The target is a GFA family protein from Paracoccaceae.

Target sequence: MAQGVEGRCLCGAITIEVGIHRAETGACHCARCRRWSGVALNVFTAAPDQVTVTGEVAIYESEIAERAFCPRCGTSLWLQNPGEDYEFMVGIFDGAKDYPLISEIYIDRAFASCRFAGEHTRSTQADYEAKHPHIAEVD

Starting minibinder sequence: QKGVVVVTGAEVAERQELKAAVEAGTVENLTPRQREKLIRRVRRRLRQRAALGDKDPKSPLARWYLENQ

In silico complex, binder last:
């Protein structure tokens, strides 16, 4: 897969080094992802043992996830569900520019201006939550 | 209000190790300092949830804390 990429927040106070990971992204159109990212979530996954973070990071702890951002410039960095790997905002990693989008979830919630082009798996809220019942219980 | 914490990169790594130990049931392998940090974090989150009227912890960490008081 991919062997290493470096990401940074807008102001440069935070850098993130990611080792071995799958070079692919997934997108989410649910309301929480939309509000946090401003458009839609678009992320790649990495295991914690592959991740090195430098700088001071703000973490917003909700019941369903932790969302990390730069307290200086506001850049969204990652989301992490309980017991899951990191989900990194692909856009802060220049080395991820060629990662294909392989899935979109909550496609029935997507704003018309925010749908991603291309051929890939698309799932509705109902389809997704049937396979992931813990998410349905939180809202 | 809701919990925002500011942490260093070293603290990010430590938080991941503590979460992994709880998930794997290996909390007893943590140093006393690591356990104390874990317990303080869990207490803070439980207090925040209680202040918002939420008394049913859903995180594995909160469940471990309640079961091992």
């Amino acid at each position: 897969m991919a062997q290493g990429v470096e990401g940074r927040c807008l102001c440069g106070a935070i850098t993130i080094e990611v080792g071995i990971h799958r070079a692919e992204t997934g997108a989410c159109h649910c309301a929480r992802c939309r509000r946090w990212s401003g458009v839609a979530l678009n992320v790649f996954t990495a295991a914690p043992d592959q991740v090195t973070v430098t700088g001071e990071v703000a973490i917003y702890e909700s019941e369903i996830a932790e969302r990390a951002f730069c307290p200086r410039c506001g850049t969204s960095l990652w989301l992490q569900n309980p017991g899951e790997d990191y989900e990194f905002m692909v856009g802060i990693f220049d080395g991820a520019k060629d990662y294909p989008l392989i899935s979109e979830i909550y496609i029935d919630r997507a704003f018309a201006s925010c749908r991603f082009a291309g051929e890939h798996t698309r799932s509705t809220q109902a389809d997704y939550e049937a396979k992931h019942p813990h998410i349905a219980e939180v809202d | 209000q809701k919990g925002v914490v500011v942490v260093t990169g070293a603290e990010v790594a430590e938080r991941q190790e503590l979460k992994a130990a709880v998930e794997a049931g290996t909390v007893e392998n943590l140093t006393p300092r690591q356990r104390e940090k874990l317990i303080r974090r869990v207490r803070r989150r439980l207090r925040q949830r209680a202040a918002l009227g939420d008394k049913d912890p859903k995180s594995p960490l909160a469940r471990w804390y309640l079961e091992n008081q």

All structures and outcomes described here are computed predictions, and none has been measured in an experiment.

## Candidate 1: Lys2 to Asp

The starting design, the first baseline, had no reliable pose, so the contacts of its loop residue Lys2 were unknown. Changing Lys2 to Asp left predicted affinity about the same, and the edit was set aside. Asp2 hydrogen-bonded to target Tyr60 and lay against Tyr60 and Ser62, but these plausible contacts brought no clear advantage.

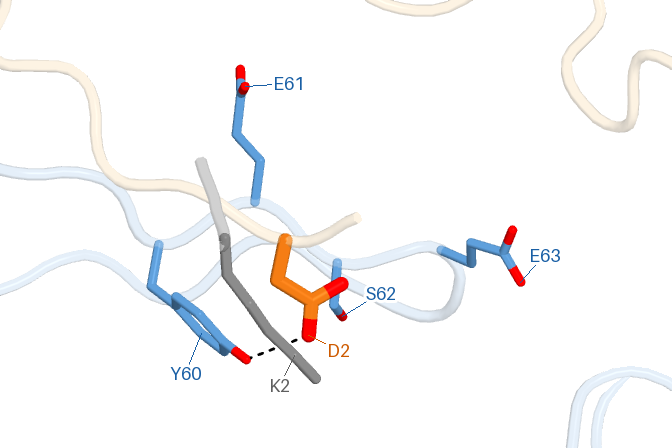
Binder Lys2 to Asp, with the old side chain gray, the new one orange, and target Tyr60, Glu61, Ser62 and Glu63 blue. Dashes in these pictures mark polar contacts in a single prediction; the description keeps to bonds found in a majority of the models.

## Candidate 2: Thr8 to Tyr

Thr8, on the binder's first strand and likewise without known contacts, became Tyr. This candidate underperformed the baseline in silico and was dropped. It had no dependable pose either, so contacts could not explain the result.

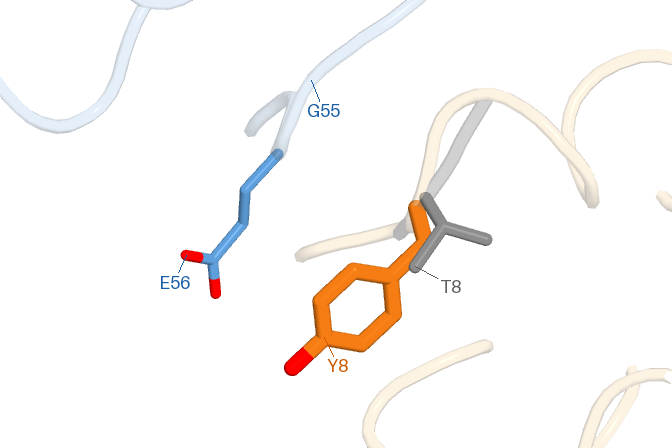
Thr8 to Tyr, with target Gly55 and Glu56.

## Candidate 3: Arg41 to Tyr

In the binder's second helix, Arg41, whose partners were also unknown, became Tyr. The edit was expected to enhance affinity, and this candidate became the baseline. The binder now had a well-defined pose, with Tyr41 hydrogen-bonded to target Glu66. A rigid ring may have positioned a hydrogen-bond donor better than flexible arginine did.

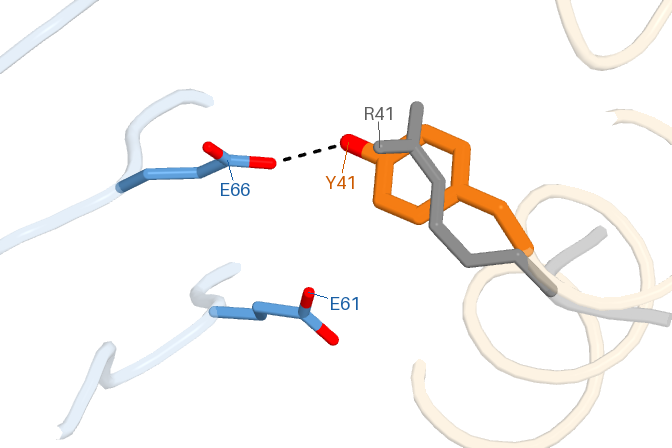
Arg41 to Tyr, with target Glu61 and Glu66.

## Candidate 4: Gly9 to Ser

Gly9, in the binder's first helix, shared a backbone hydrogen bond with target Gly55. Serine there was expected to reduce affinity and was not kept. The pose became uncertain, perhaps because such a close backbone approach left little room for a side chain.

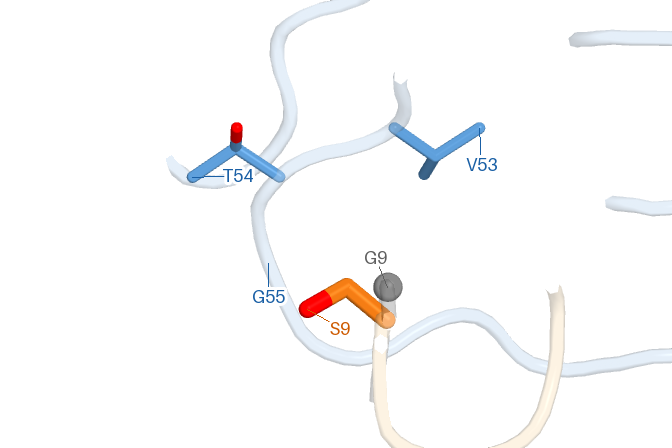
Gly9 to Ser, with target Val53, Thr54 and Gly55.

## Candidate 5: Gln48 to Trp

Binder Gln48, which only grazed target Glu61, became Trp. The candidate roughly matched the baseline in silico, so Gln48 stayed. Trp48 also just brushed Glu61. Elsewhere, binder Arg49 gained a salt bridge to target Glu63, while binder Asp54 brought a like charge near it; the effects may have offset each other.

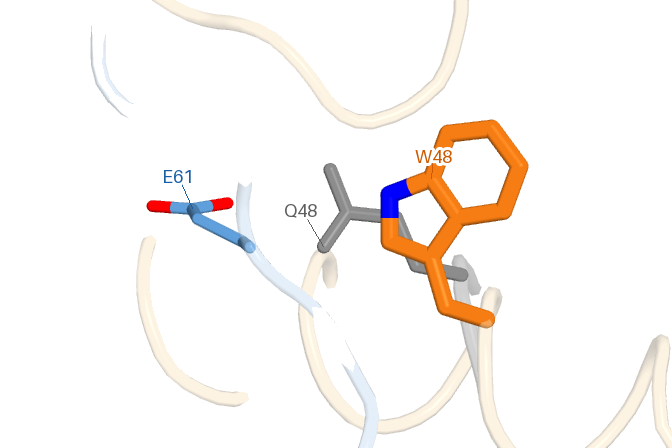
Gln48 to Trp, with target Glu61.

## Candidate 6: Gln16 to Leu

Gln16, in the binder's first helix, rested against target Pro48 and Tyr86 and hydrogen-bonded to Gln80 and Tyr86. Its replacement by Leu was expected to reduce affinity sharply and was discarded. No reliable pose emerged. Leucine is similar in size but lacks the amide, suggesting that the hydrogen bonds mattered.

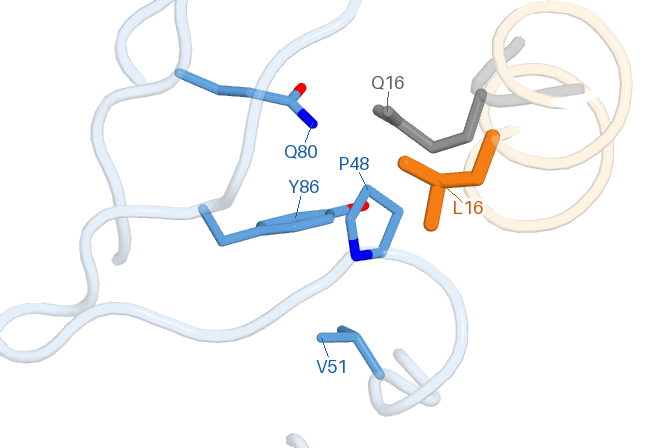
Gln16 to Leu, with target Pro48, Val51, Gln80 and Tyr86.

## Candidate 7: Val12 to Tyr

On the same helix, Val12 sat against target Trp78 and was changed to Tyr. The candidate underperformed in silico, leaving the baseline in place. It could not be placed with confidence, possibly because the large ring did not fit a space suited to valine.

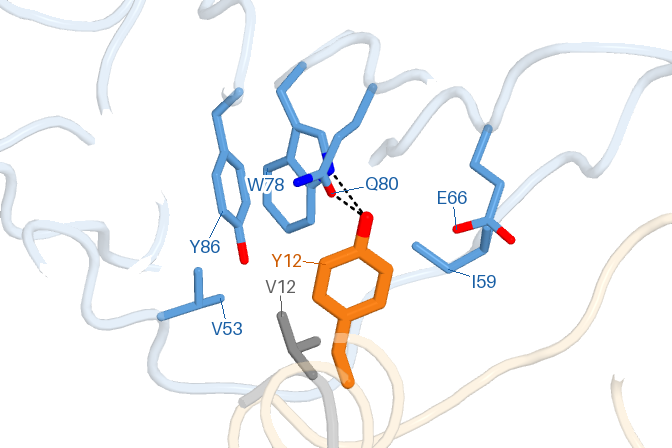
Val12 to Tyr, with target residues including Ile59, Trp78 and Tyr86.

## Candidate 8: Gln16 to Arg and Arg45 to Leu

These edits replaced binder Gln16, the partner of target Pro48, Gln80 and Tyr86, and binder Arg45, which touched target Glu61 and hydrogen-bonded to the Ser62 backbone. Together they were expected to reduce affinity, and neither was kept. The pose was unresolved. Losing glutamine's hydrogen bonds would fit candidate 6, but the two edits' effects could not be separated.

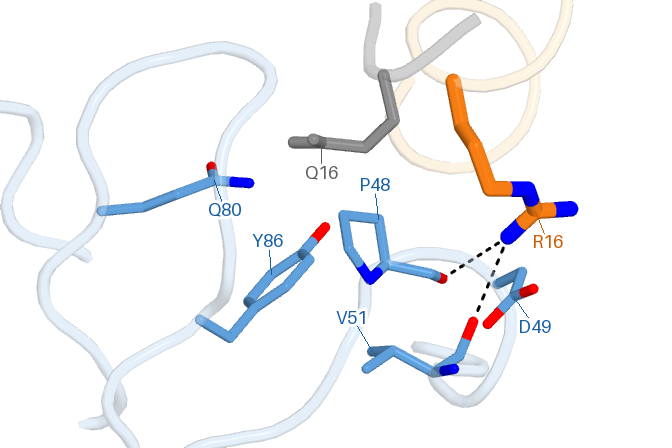
Gln16 to Arg, with target residues including Pro48, Gln80 and Tyr86.

## Candidate 9: Lys2 to Asp and Arg45 to Ala

Binder Lys2 had no lasting contact, while Arg45 engaged target Glu61 and Ser62. With Asp and Ala in their respective places, the candidate outperformed the baseline in silico, and both edits were carried forward.

Asp2 packed against target Tyr60 and Ser62 and hydrogen-bonded to Tyr60 and the Glu63 backbone, whereas Ala45 only skimmed target Pro82. The pose shifted: binder Tyr41 traded its bond to target Glu66 for contact with Pro82 and a hydrogen bond to the Gly83 backbone, and binder Arg44 settled against target Glu63. The smaller residue at 45 may have allowed this movement. However, Asp2 had been tried alone only before Tyr41 was present, so neither edit could take sole credit.

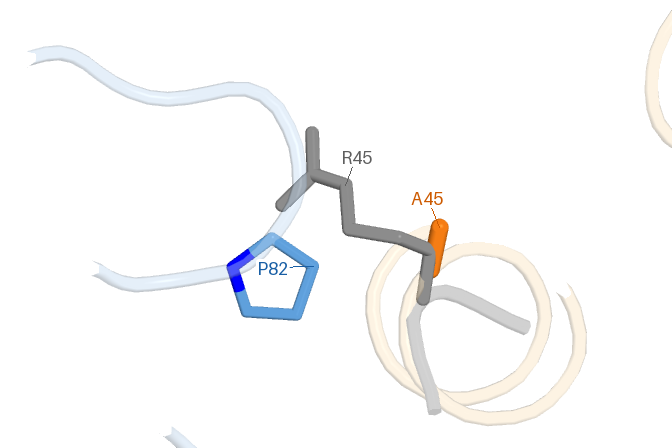
Arg45 to Ala, with target Pro82 and the old binder overlaid on the new pose.

## Candidate 10: Asp2 to Tyr and Arg47 to Asn

Binder Asp2 and Arg47 both hydrogen-bonded to the backbone of target Glu63, and Asp2 also engaged target Tyr60 and Ser62. Changing them to Tyr and Asn was expected to reduce affinity greatly, so both stayed. No trustworthy pose remained, perhaps because the hold on that target loop was disrupted, though either edit could have been responsible.

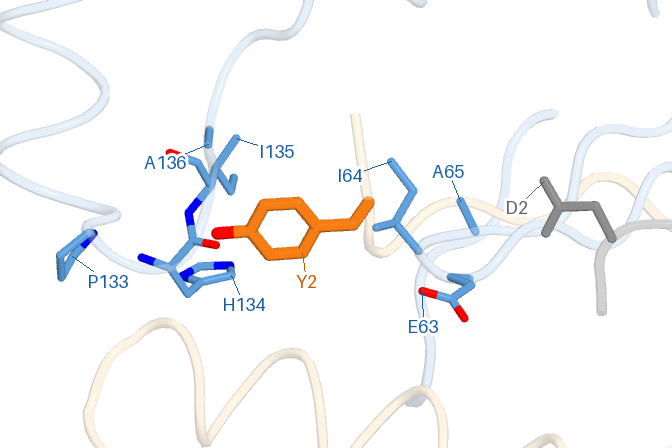
Asp2 to Tyr, overlaid on the earlier pose, with target residues including Glu63, Ile64 and His134.

## Candidate 11: Gly3 to Leu

Gly3, on the binder's strand, paired its backbone with that of target Glu61. The Leu variant underperformed by a wide margin in silico and was dropped. Leu3 kept the backbone bond and added contact with target Tyr60, but binder Asp2 lost its bond to target Glu63, and binder Tyr41 lost target Pro82 and Gly83. Accommodating leucine apparently cost more elsewhere than it gained locally.

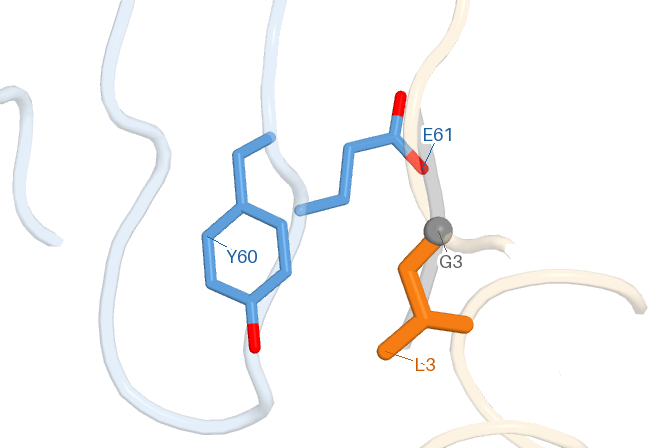
Gly3 to Leu, with target Tyr60 and Glu61.

## Candidate 12: Val6 to Leu and Arg44 to Ser

Binder Val6 touched target Ala58, while binder Arg44 lay against target Glu63 and formed a salt bridge with Glu66. Substituting Leu and Ser was expected to reduce affinity substantially, and the baseline stood. Leu6 reached target Pro71 as well as Ala58, Ser44 had no stable partner, and Tyr41 again lost target Pro82 and Gly83. The missing salt bridge was a plausible cause, although neither edit was tested alone.

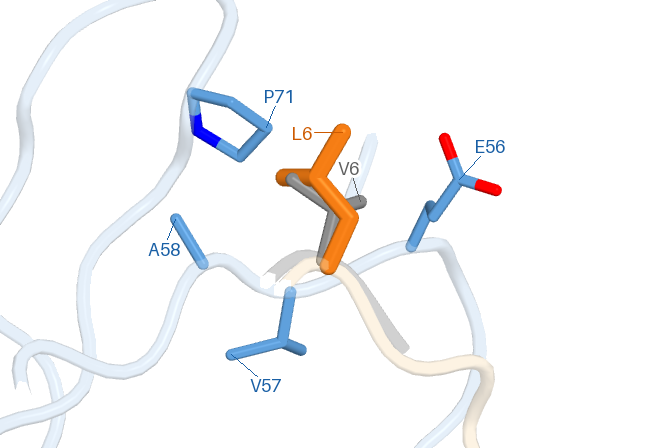
Val6 to Leu, with target Glu56, Val57, Ala58 and Pro71.

## Candidate 13: Gly3 to Arg

Binder Gly3, the backbone partner of target Glu61, next became Arg. In silico the candidate underperformed, and glycine was retained. Arg3 preserved the backbone bond and added packing and a salt bridge with Glu61, while binder Gln48 reached target Ile64. Yet Tyr41 lost target Pro82 and Gly83, as with Leu3. Bulk here probably disturbed the wider fit, with the favorable charge perhaps softening the penalty.

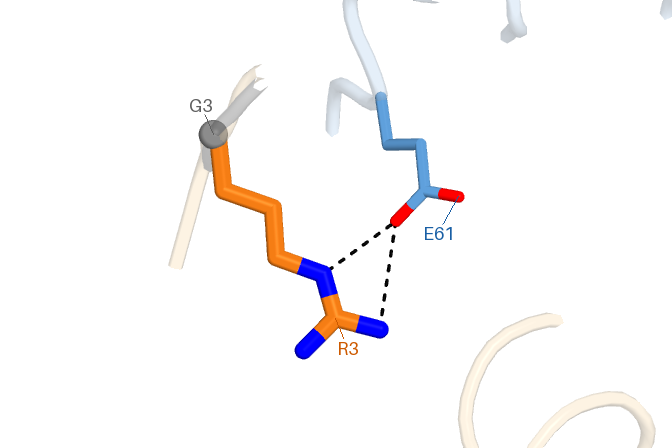
Gly3 to Arg, with target Glu61.

## Candidate 14: Ala45 to Met

Binder Ala45, in light contact with target Pro82, became Met. The edit was expected to reduce affinity markedly and was rejected. The binder had no well-defined placement, consistent with the idea that the baseline's pose needed a small residue here.

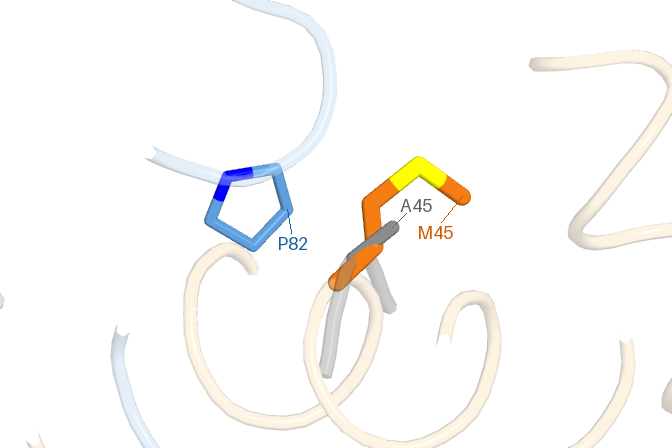
Ala45 to Met, overlaid on the earlier pose, with target Pro82.

## Candidate 15: Val4 to Phe

Val4, on the binder's strand, nestled against target Ala58, Tyr60 and Phe69. With Phe there, the candidate underperformed in silico and was not adopted. The ring touched the same residues, but the pose moved. Binder Val6 and Tyr41 gained contacts with target Glu56 and Glu66, respectively, while Asp2 lost target Tyr60 and Ser62. The extra bulk likely displaced the neighboring binder loop.

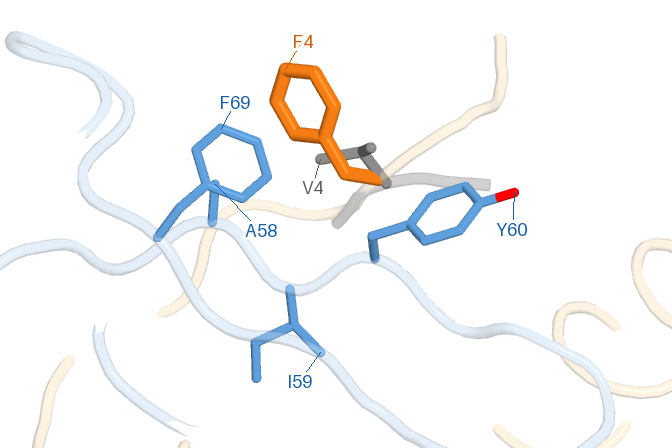
Val4 to Phe, with target Ala58, Ile59, Tyr60 and Phe69.

## Candidate 16: Arg40 to Trp and Arg47 to Val

Binder Arg40 formed a salt bridge with target Glu61, and binder Arg47 hydrogen-bonded to the target Glu63 backbone. Replacing them with Trp and Val was expected to reduce affinity, so both arginines remained. Trp40 leaned on Glu61, and Val47 made no consistent contact. Removing positive charge near this acidic surface probably hurt, though each edit's share was unknown.

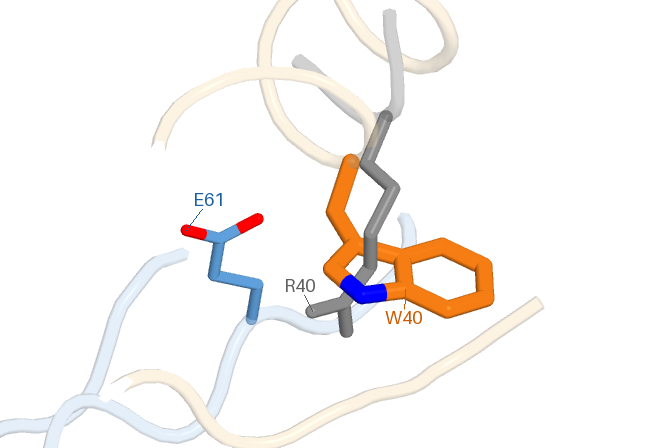
Arg40 to Trp, with target Glu61 and the old binder overlaid on the new pose.

## Candidate 17: Lys37 to Tyr

Lys37, in the binder's second helix, had no persistent target contact and became Tyr. This candidate far outperformed the baseline in silico and replaced it. Tyr37 packed against target Glu66 and hydrogen-bonded to it. Binder Arg44 gained packing with target Ile64, Ala65 and Glu66, while binder Arg15 lost its salt bridge to Glu66. Tyrosine seemingly put an idle position to work and helped seat the helix.

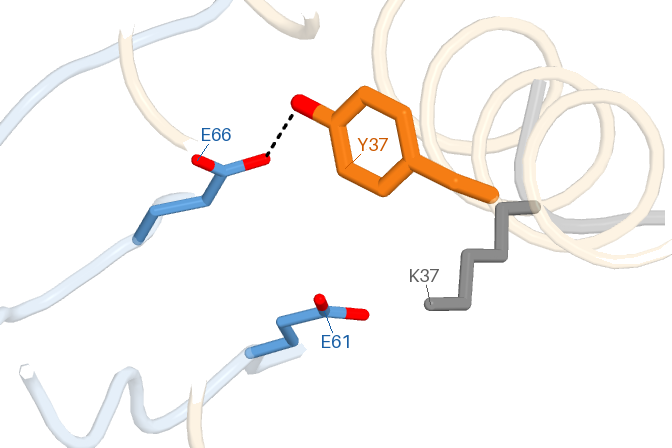
Lys37 to Tyr, with target Glu61 and Glu66.

## What the target wants

Candidate 17 was the best overall and far outperformed the start in silico. It carried Lys2 to Asp, Lys37 to Tyr, Arg41 to Tyr and Arg45 to Ala, and its interface was modelled with confidence.

Final sequence: QDGVVVVTGAEVAERQELKAAVEAGTVENLTPRQREYLIRYVRRALRQRAALGDKDPKSPLARWYLENQ

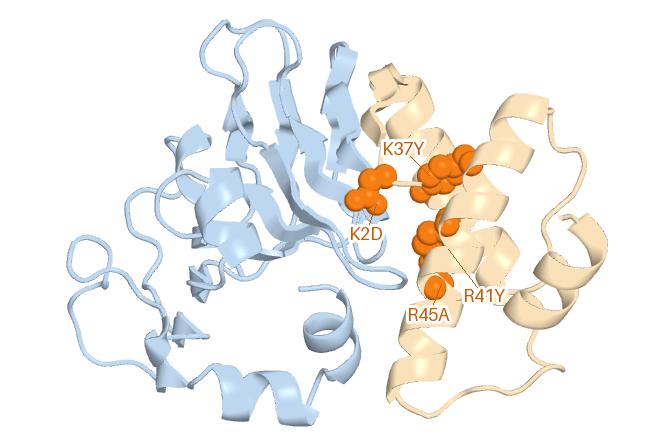
The final complex, with the target pale blue, the binder pale orange and side chains that differ from the start as orange spheres.

The predictions favored backbone pairing along the target, with binder Gly3, Val5, Val7 and Gly9 bonded to target Glu61, Ile59, Val57 and Gly55, respectively. Compact residues were preferred in and near this strand: glycine at binder positions 3 and 9, and valine at 4 and 12 against the target's aromatic rings.

They also favored well-placed hydrogen bonds, from binder Asp2 to target Tyr60, Gln16 to target Gln80 and Tyr86, Tyr37 to target Glu66, and Tyr41 to the target Gly83 backbone. The preferred second helix combined a small Ala45 with arginines at 40, 44 and 47 facing the target's acidic Glu61, Glu63 and Glu66.

The predictions argued against adding bulk at the compact positions, removing the Gln16 amide and, on the less certain evidence of paired edits, replacing those arginines. A new local contact was a poor modelled trade when it came from crowding the strand and displaced contacts elsewhere.